Student: The target is thioredoxin from Myxococcota: MIRKCLSCGAKNRVPPDRLHQGPTCGQCKASLGPLDHPVALAHERGFDEFVRGASLPVLVDFWAPWCGPCRIVGPELEKLAKKHAGKLVVAKLNTEDVPAVARRFQISSIPTMVLFRAGKEAQRLSGAMPANAIEAELGL

The starting antibody Fv is: VH: EVQLVQSGAEVKKPGASVKVSCKASGYDFFVGSIHWVRQAPGQGLEWIGGIHPLFNVAIYRRKFQGRVTMTADTSTSTVYMELSSLRSEDTAVYYCARRRNDELDYWGQGTLVTVSS VL: DVQVTQSPSSLSASVGDRVTITCRSSQSVSDYFHGIGLSWYLHKPGKAPQLLIYEASTRASGVPDRFSGSGSGTDFTLTISSLQPEDFATYYCMQNFYMPVTFGQGTKVEIK

The two are predicted to dock like this:
Amino acid sequence: MIRKCLSCGAKNRVPPDRLHQGPTCGQCKASLGPLDHPVALAHERGFDEFVRGASLPVLVDFWAPWCGPCRIVGPELEKLAKKHAGKLVVAKLNTEDVPAVARRFQISSIPTMVLFRAGKEAQRLSGAMPANAIEAELGL
Amino acid sequence: EVQLVQSGAEVKKPGASVKVSCKASGYDFFVGSIHWVRQAPGQGLEWIGGIHPLFNVAIYRRKFQGRVTMTADTSTSTVYMELSSLRSEDTAVYYCARRRNDELDYWGQGTLVTVSS
Amino acid sequence: DVQVTQSPSSLSASVGDRVTITCRSSQSVSDYFHGIGLSWYLHKPGKAPQLLIYEASTRASGVPDRFSGSGSGTDFTLTISSLQPEDFATYYCMQNFYMPVTFGQGTKVEIK
């Protein structure tokens, strides 16, 4: 994935397998910091590479623009991404853009949140809920 | 190339029903959703509803609720819109359009439905 | 429902003129997490509507540089920097951030 350095503005390629290691800018060596906001997974290849390669658990939100409850859960996932930065990666996948992944994981309703550990599905939750409820259900 | 091809013009009497088809090609049918928009003579564009083929979920504008049904046939990549209890004010050109990324990016050619006694 | 109001309802212009059309929604159709659910369409009689601008400011593929869009929240603008003969049409803004999808009433751009 591409991350912008807050110190010098340079764009840096950060492989998913290094997200836990506190990546540094290739230009100025400043810390890029832990990923603290949801990542958009825009295509199937990117999803596979990211989820399979990540060295941290990945919580993927399957959503769509027409889904009212999905818009409620988005801010709650932003809270989780910030709170668990460096320990959990939060990602989002628009099912209108990437239906192949939604079909492969048999997503039958949205929002559905799927927790991946070591590239494999560990748990899933469906429905809109506050950040603290998501934490409780997933043992975060 | 993405294409949406609609069925031909229809002439109906008040109280009848009409079913308009919209065949999609050139893309994965499960990408996005198919929405229906109409334009009556001398009027602007009016959204009727939409259907998301992946989940087989349809959402209708309230004024059409109870009179409109949208279905998707995934084996033929075709969406149908059926409007019942037709009135003269339902005379319009009916368009299907693909919704993707919060936009209607590809449109069908339109189907004229005329309701006259 | 989110109301979308265009201004003006019609205008007369000459080739080469700068044209500005505004669109106001009754509530915000944007946020940080979901982007901007506002787009602009061109419609000519006998033809299907054509997408011009999406996410308030992004030109659709094949749309000339003279078309630009701006705005966020509730206030949006479509600008045609130098009107061409093929640009005489009716223009619609559309919000689809919330269901139901709603269109503005249209702005007819006519030759002077």

Tutor: Every structure and outcome here is a computer prediction, with nothing measured in a lab.

Student: Numbering each chain sequentially, with H: for heavy, L: for light and no prefix for the target, what does H:F30->I do?

Tutor: It comes out behind the starting design in the prediction. H:F30, in CDR-H1, rests against P99 and R103, while the isoleucine design has no reliable placement. A smaller, branched side chain probably covers that surface less well than a flat ring.

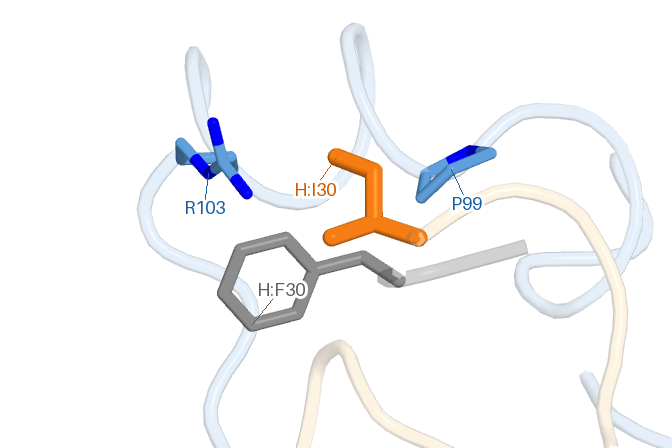
H:F30->I is shown with the old side chain in gray, the new one in orange, and target residues P99 and R103 in blue. Each close-up shows one of several predicted models, with close polar atoms joined by dashes; the text counts only contacts that most of the models share.

Student: What about H:F30->E?

Tutor: Computed binding goes down. Glutamate could in principle pair with R103, but no dependable pose supports that. Losing the ring's broad contact with P99 and R103 may outweigh any attraction.

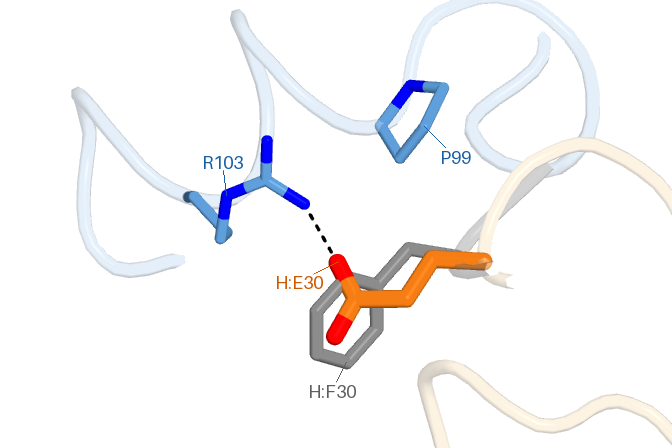
H:F30->E is shown beside target residues P99 and R103.

Student: How does H:D102->P fare?

Tutor: It underperforms in silico. H:D102, in CDR-H3, lies against P65. The proline design's position is uncertain, but proline restricts the backbone and removes its amide hydrogen, which could distort the loop.

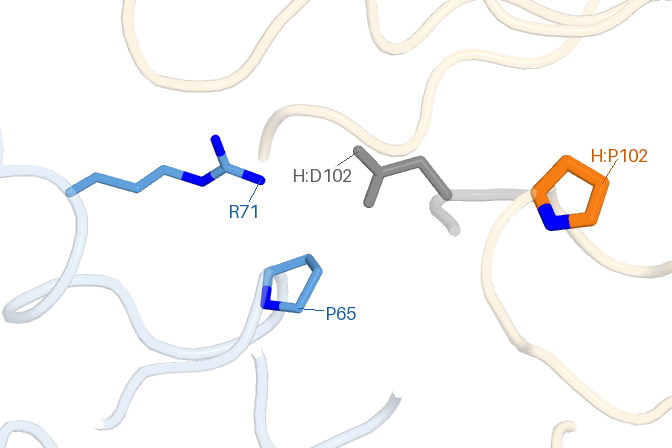
H:D102->P is laid onto the parent's pose, near target residues P65 and R71.

Student: And H:S33->Y?

Tutor: That design is expected to be a weaker binder. The serine, in CDR-H1, hydrogen-bonds to E96, and with tyrosine the complex is unsettled. Tyrosine also has a hydroxyl, but carries it on a large ring that may not fit here.

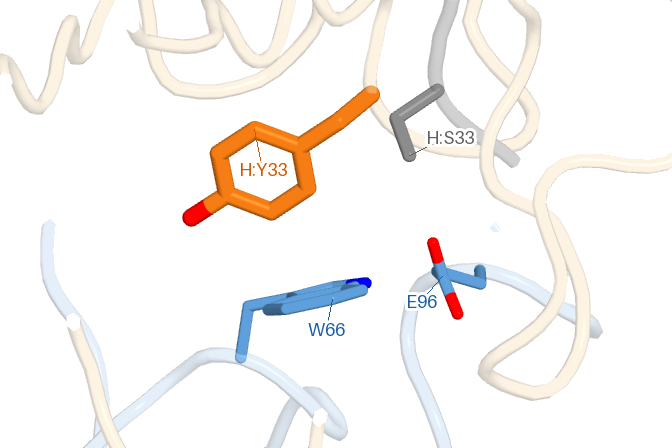
H:S33->Y appears with target residues W66 and E96.

Student: What happens with L:H34->D?

Tutor: It scores below the parent sequence, which is still the starting design. L:H34, in CDR-L1, sits against W63 and R71. Aspartate yields no trustworthy pose despite the nearby positive charge, suggesting that the ring's packing matters more.

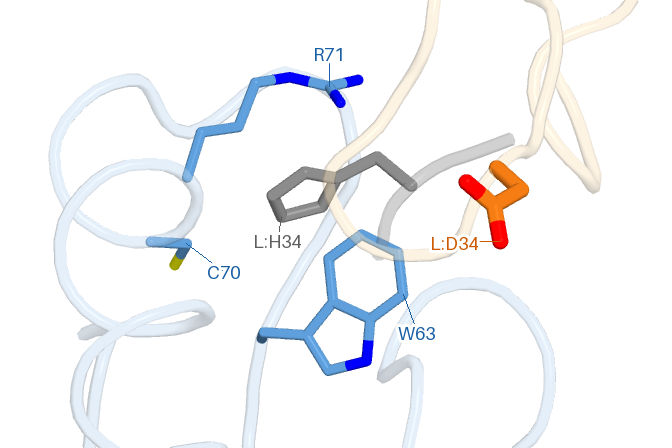
L:H34->D is overlaid on the parent's pose, with target residues W63, C70 and R71.

Student: What does L:Y32->S do?

Tutor: Computed binding goes up, and this design becomes the parent sequence. The tyrosine in CDR-L1 has no consistent target contact, whereas serine hydrogen-bonds to E78 on a target helix. The shorter side chain seems to put its hydroxyl where the carboxylate can reach it.

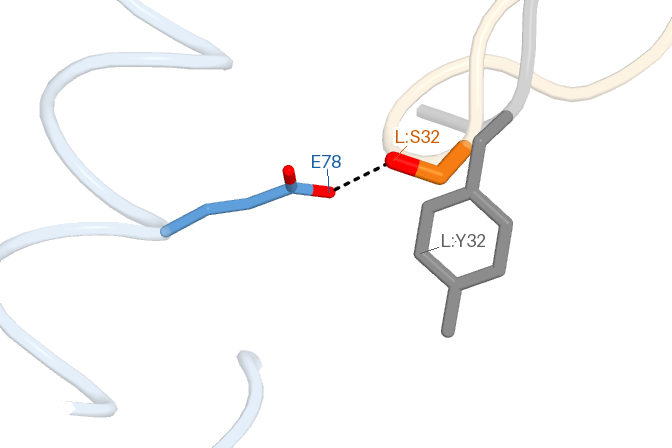
L:Y32->S is shown next to target residue E78.

Student: How about H:D102->Y?

Tutor: It comes out about level in the prediction, so the aspartate stays. Tyrosine keeps the P65 contact and adds packing and a hydrogen bond with R71, while H:N101 gains a hydrogen bond to N94. Why these bring no advantage is unclear. Still, the result suggests that proline's trouble here is its geometry rather than the lost charge.

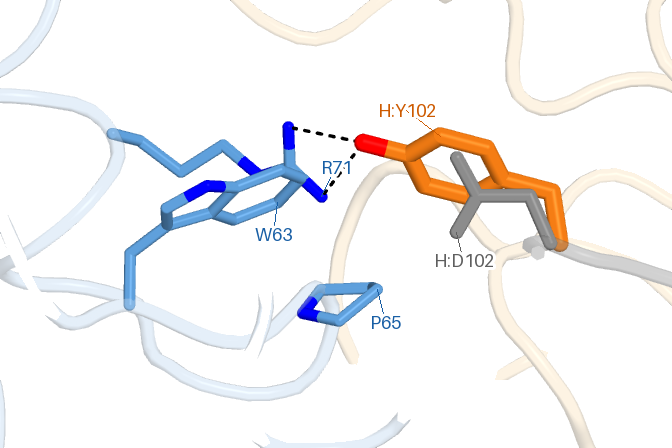
H:D102->Y appears with target residues W63, P65 and R71.

Student: And L:H34->Y?

Tutor: It falls far behind the parent sequence in the prediction. Histidine fits against W63 and R71, but the tyrosine design cannot be placed with confidence. An aromatic ring alone is apparently not enough, and this one may be too large.

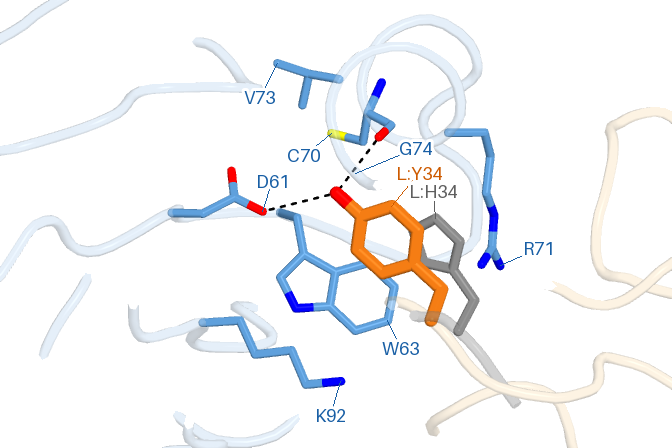
L:H34->Y is shown among target residues including D61, W63, R71 and K92.

Student: What comes of H:V31->I?

Tutor: Computed binding is essentially unchanged, and valine stays. Both side chains touch P99 from CDR-H1, so the extra carbon seems to find nothing more to do.

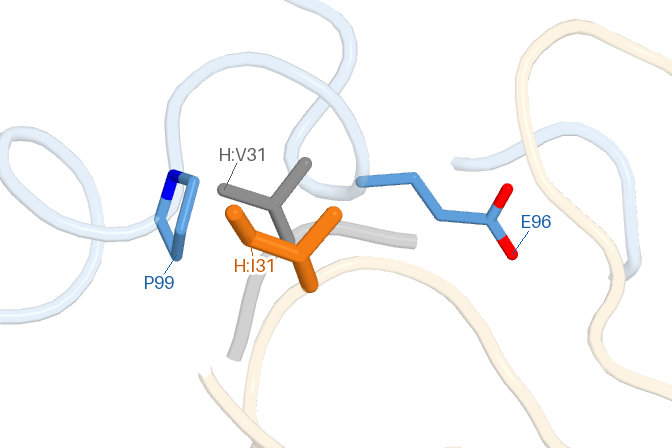
H:V31->I is shown near target residues E96 and P99.

Student: How does L:F97->E compare?

Tutor: It scores below the parent sequence. L:F97, in CDR-L3, leans on R71 and hydrogen-bonds to it through its own backbone. Glutamate leaves the binding arrangement in doubt. My inference is that a ring alongside this arginine serves better than an opposite charge.

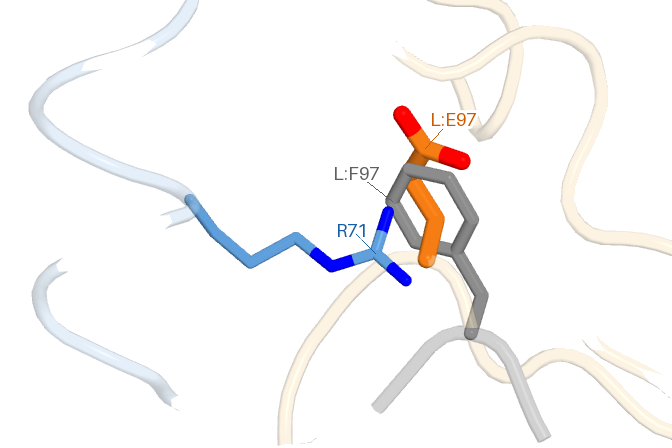
L:F97->E is shown beside target residue R71.

Student: What about H:F30->P?

Tutor: Computed binding drops sharply. The ring that covers P99 and R103 is gone, and no clear pose emerges. Proline may also bend CDR-H1, adding to the loss it shares with isoleucine and glutamate.

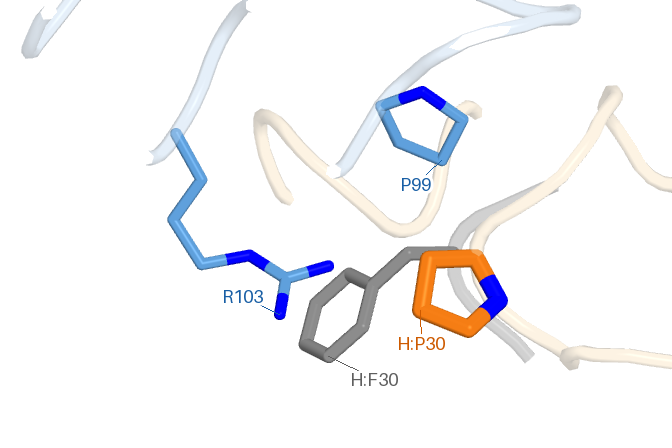
H:F30->P appears with target residues P99 and R103.

Student: And L:F33->Y?

Tutor: It outperforms the parent sequence in silico by a wide margin and is carried forward alongside L:Y32->S. In CDR-L1, the phenylalanine nestles among P38, G74, L77, E78 and K92, with its backbone hydrogen-bonded to E78 and K92. Tyrosine keeps all of this and adds a hydrogen bond to D61, on a target strand. The gain plausibly comes from giving that carboxylate a partner without disturbing the packing.

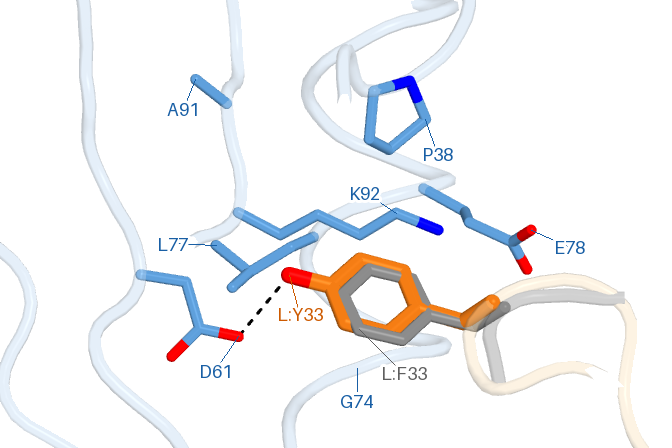
L:F33->Y is shown among target residues including P38, D61, L77, E78 and K92.

Student: What does L:Y33->R do?

Tutor: The design is expected to be a much weaker binder, so tyrosine stays. The ring and its hydroxyl bond to D61 are removed, and no convincing pose remains. Arginine could pair with an acid, but it probably fills this site less well than either aromatic residue, and K92 may repel it.

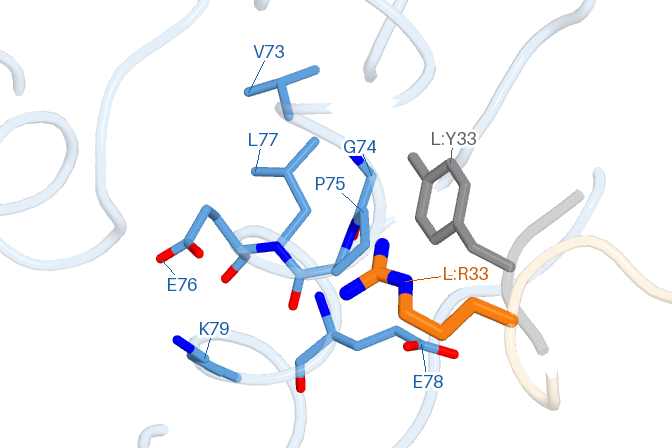
L:Y33->R is laid onto the parent's pose, near target residues including G74, L77 and E78.

Student: How does L:N96->A fare?

Tutor: It comes out ahead in the prediction and becomes the parent sequence. Both residues only graze R71 from CDR-L3. Elsewhere, H:N101 gains a hydrogen bond to N94, while H:D28 loses its salt bridge with R103, H:S33 its hydrogen bond to E96, and H:R99 its contact with P65. The loops may settle differently, but these contacts do not clearly explain the gain.

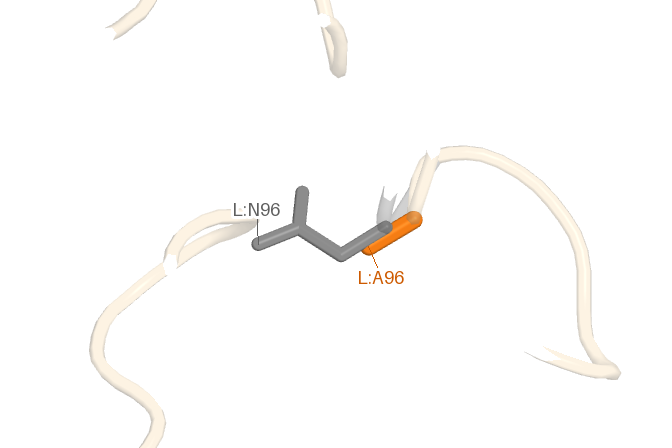
L:N96->A is shown with no target residue close enough to draw.

Student: What happens with L:H34->N?

Tutor: It scores far below the parent sequence. Histidine contacts W63 and R71 and, in this parent, hydrogen-bonds to the backbone of C70. Asparagine still touches R71 but bonds to that residue's backbone instead, and loses W63. Taken with aspartate and tyrosine, this suggests that the site needs histidine's combination of a compact ring and hydrogen bonding.

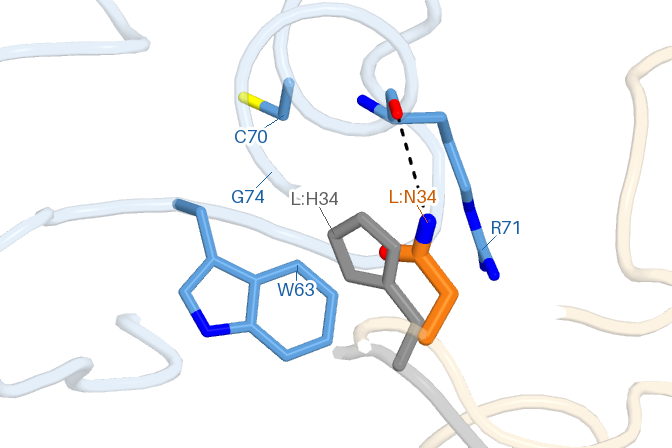
L:H34->N appears with target residues W63, C70, R71 and G74.

Student: Which design is best overall?

Tutor: The one carrying L:Y32->S + L:F33->Y + L:N96->A. It comes out far ahead of the start in the prediction, with a confidently modelled interface. Its sequence is: VH: EVQLVQSGAEVKKPGASVKVSCKASGYDFFVGSIHWVRQAPGQGLEWIGGIHPLFNVAIYRRKFQGRVTMTADTSTSTVYMELSSLRSEDTAVYYCARRRNDELDYWGQGTLVTVSS VL: DVQVTQSPSSLSASVGDRVTITCRSSQSVSDSYHGIGLSWYLHKPGKAPQLLIYEASTRASGVPDRFSGSGSGTDFTLTISSLQPEDFATYYCMQAFYMPVTFGQGTKVEIK

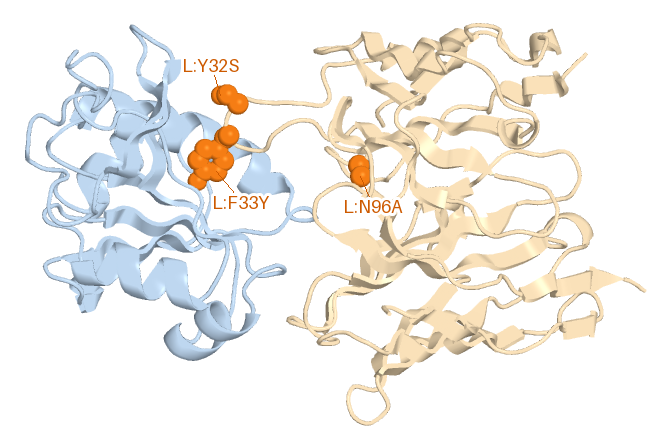
The whole complex has the target in pale blue, the binder in pale orange, and the side chains that differ from the start as orange spheres.

Student: What does this target want from a binder?

Tutor: In the light chain, the predictions favor a small hydroxyl at L:S32 for E78, a tyrosine at L:Y33 that lies against the helix and reaches D61, and histidine at L:H34 against W63 and R71. They also prefer the ring of L:F97 beside R71 and, for less clear reasons, the small L:A96.

In the heavy chain, they favor an aromatic H:F30 over P99 and R103. Contacts that no edit tests include H:H52, H:F55 and H:I59 around W66, and the salt bridge from H:R100 to D97. There is some freedom at H:V31, which accepts isoleucine, and at H:D102, which accepts tyrosine.

The predictions disfavor proline at H:F30 or H:D102, a bulky tyrosine at H:S33 or L:H34, and trading a well-packed ring for a smaller or charged side chain, even with an opposite charge nearby on the target.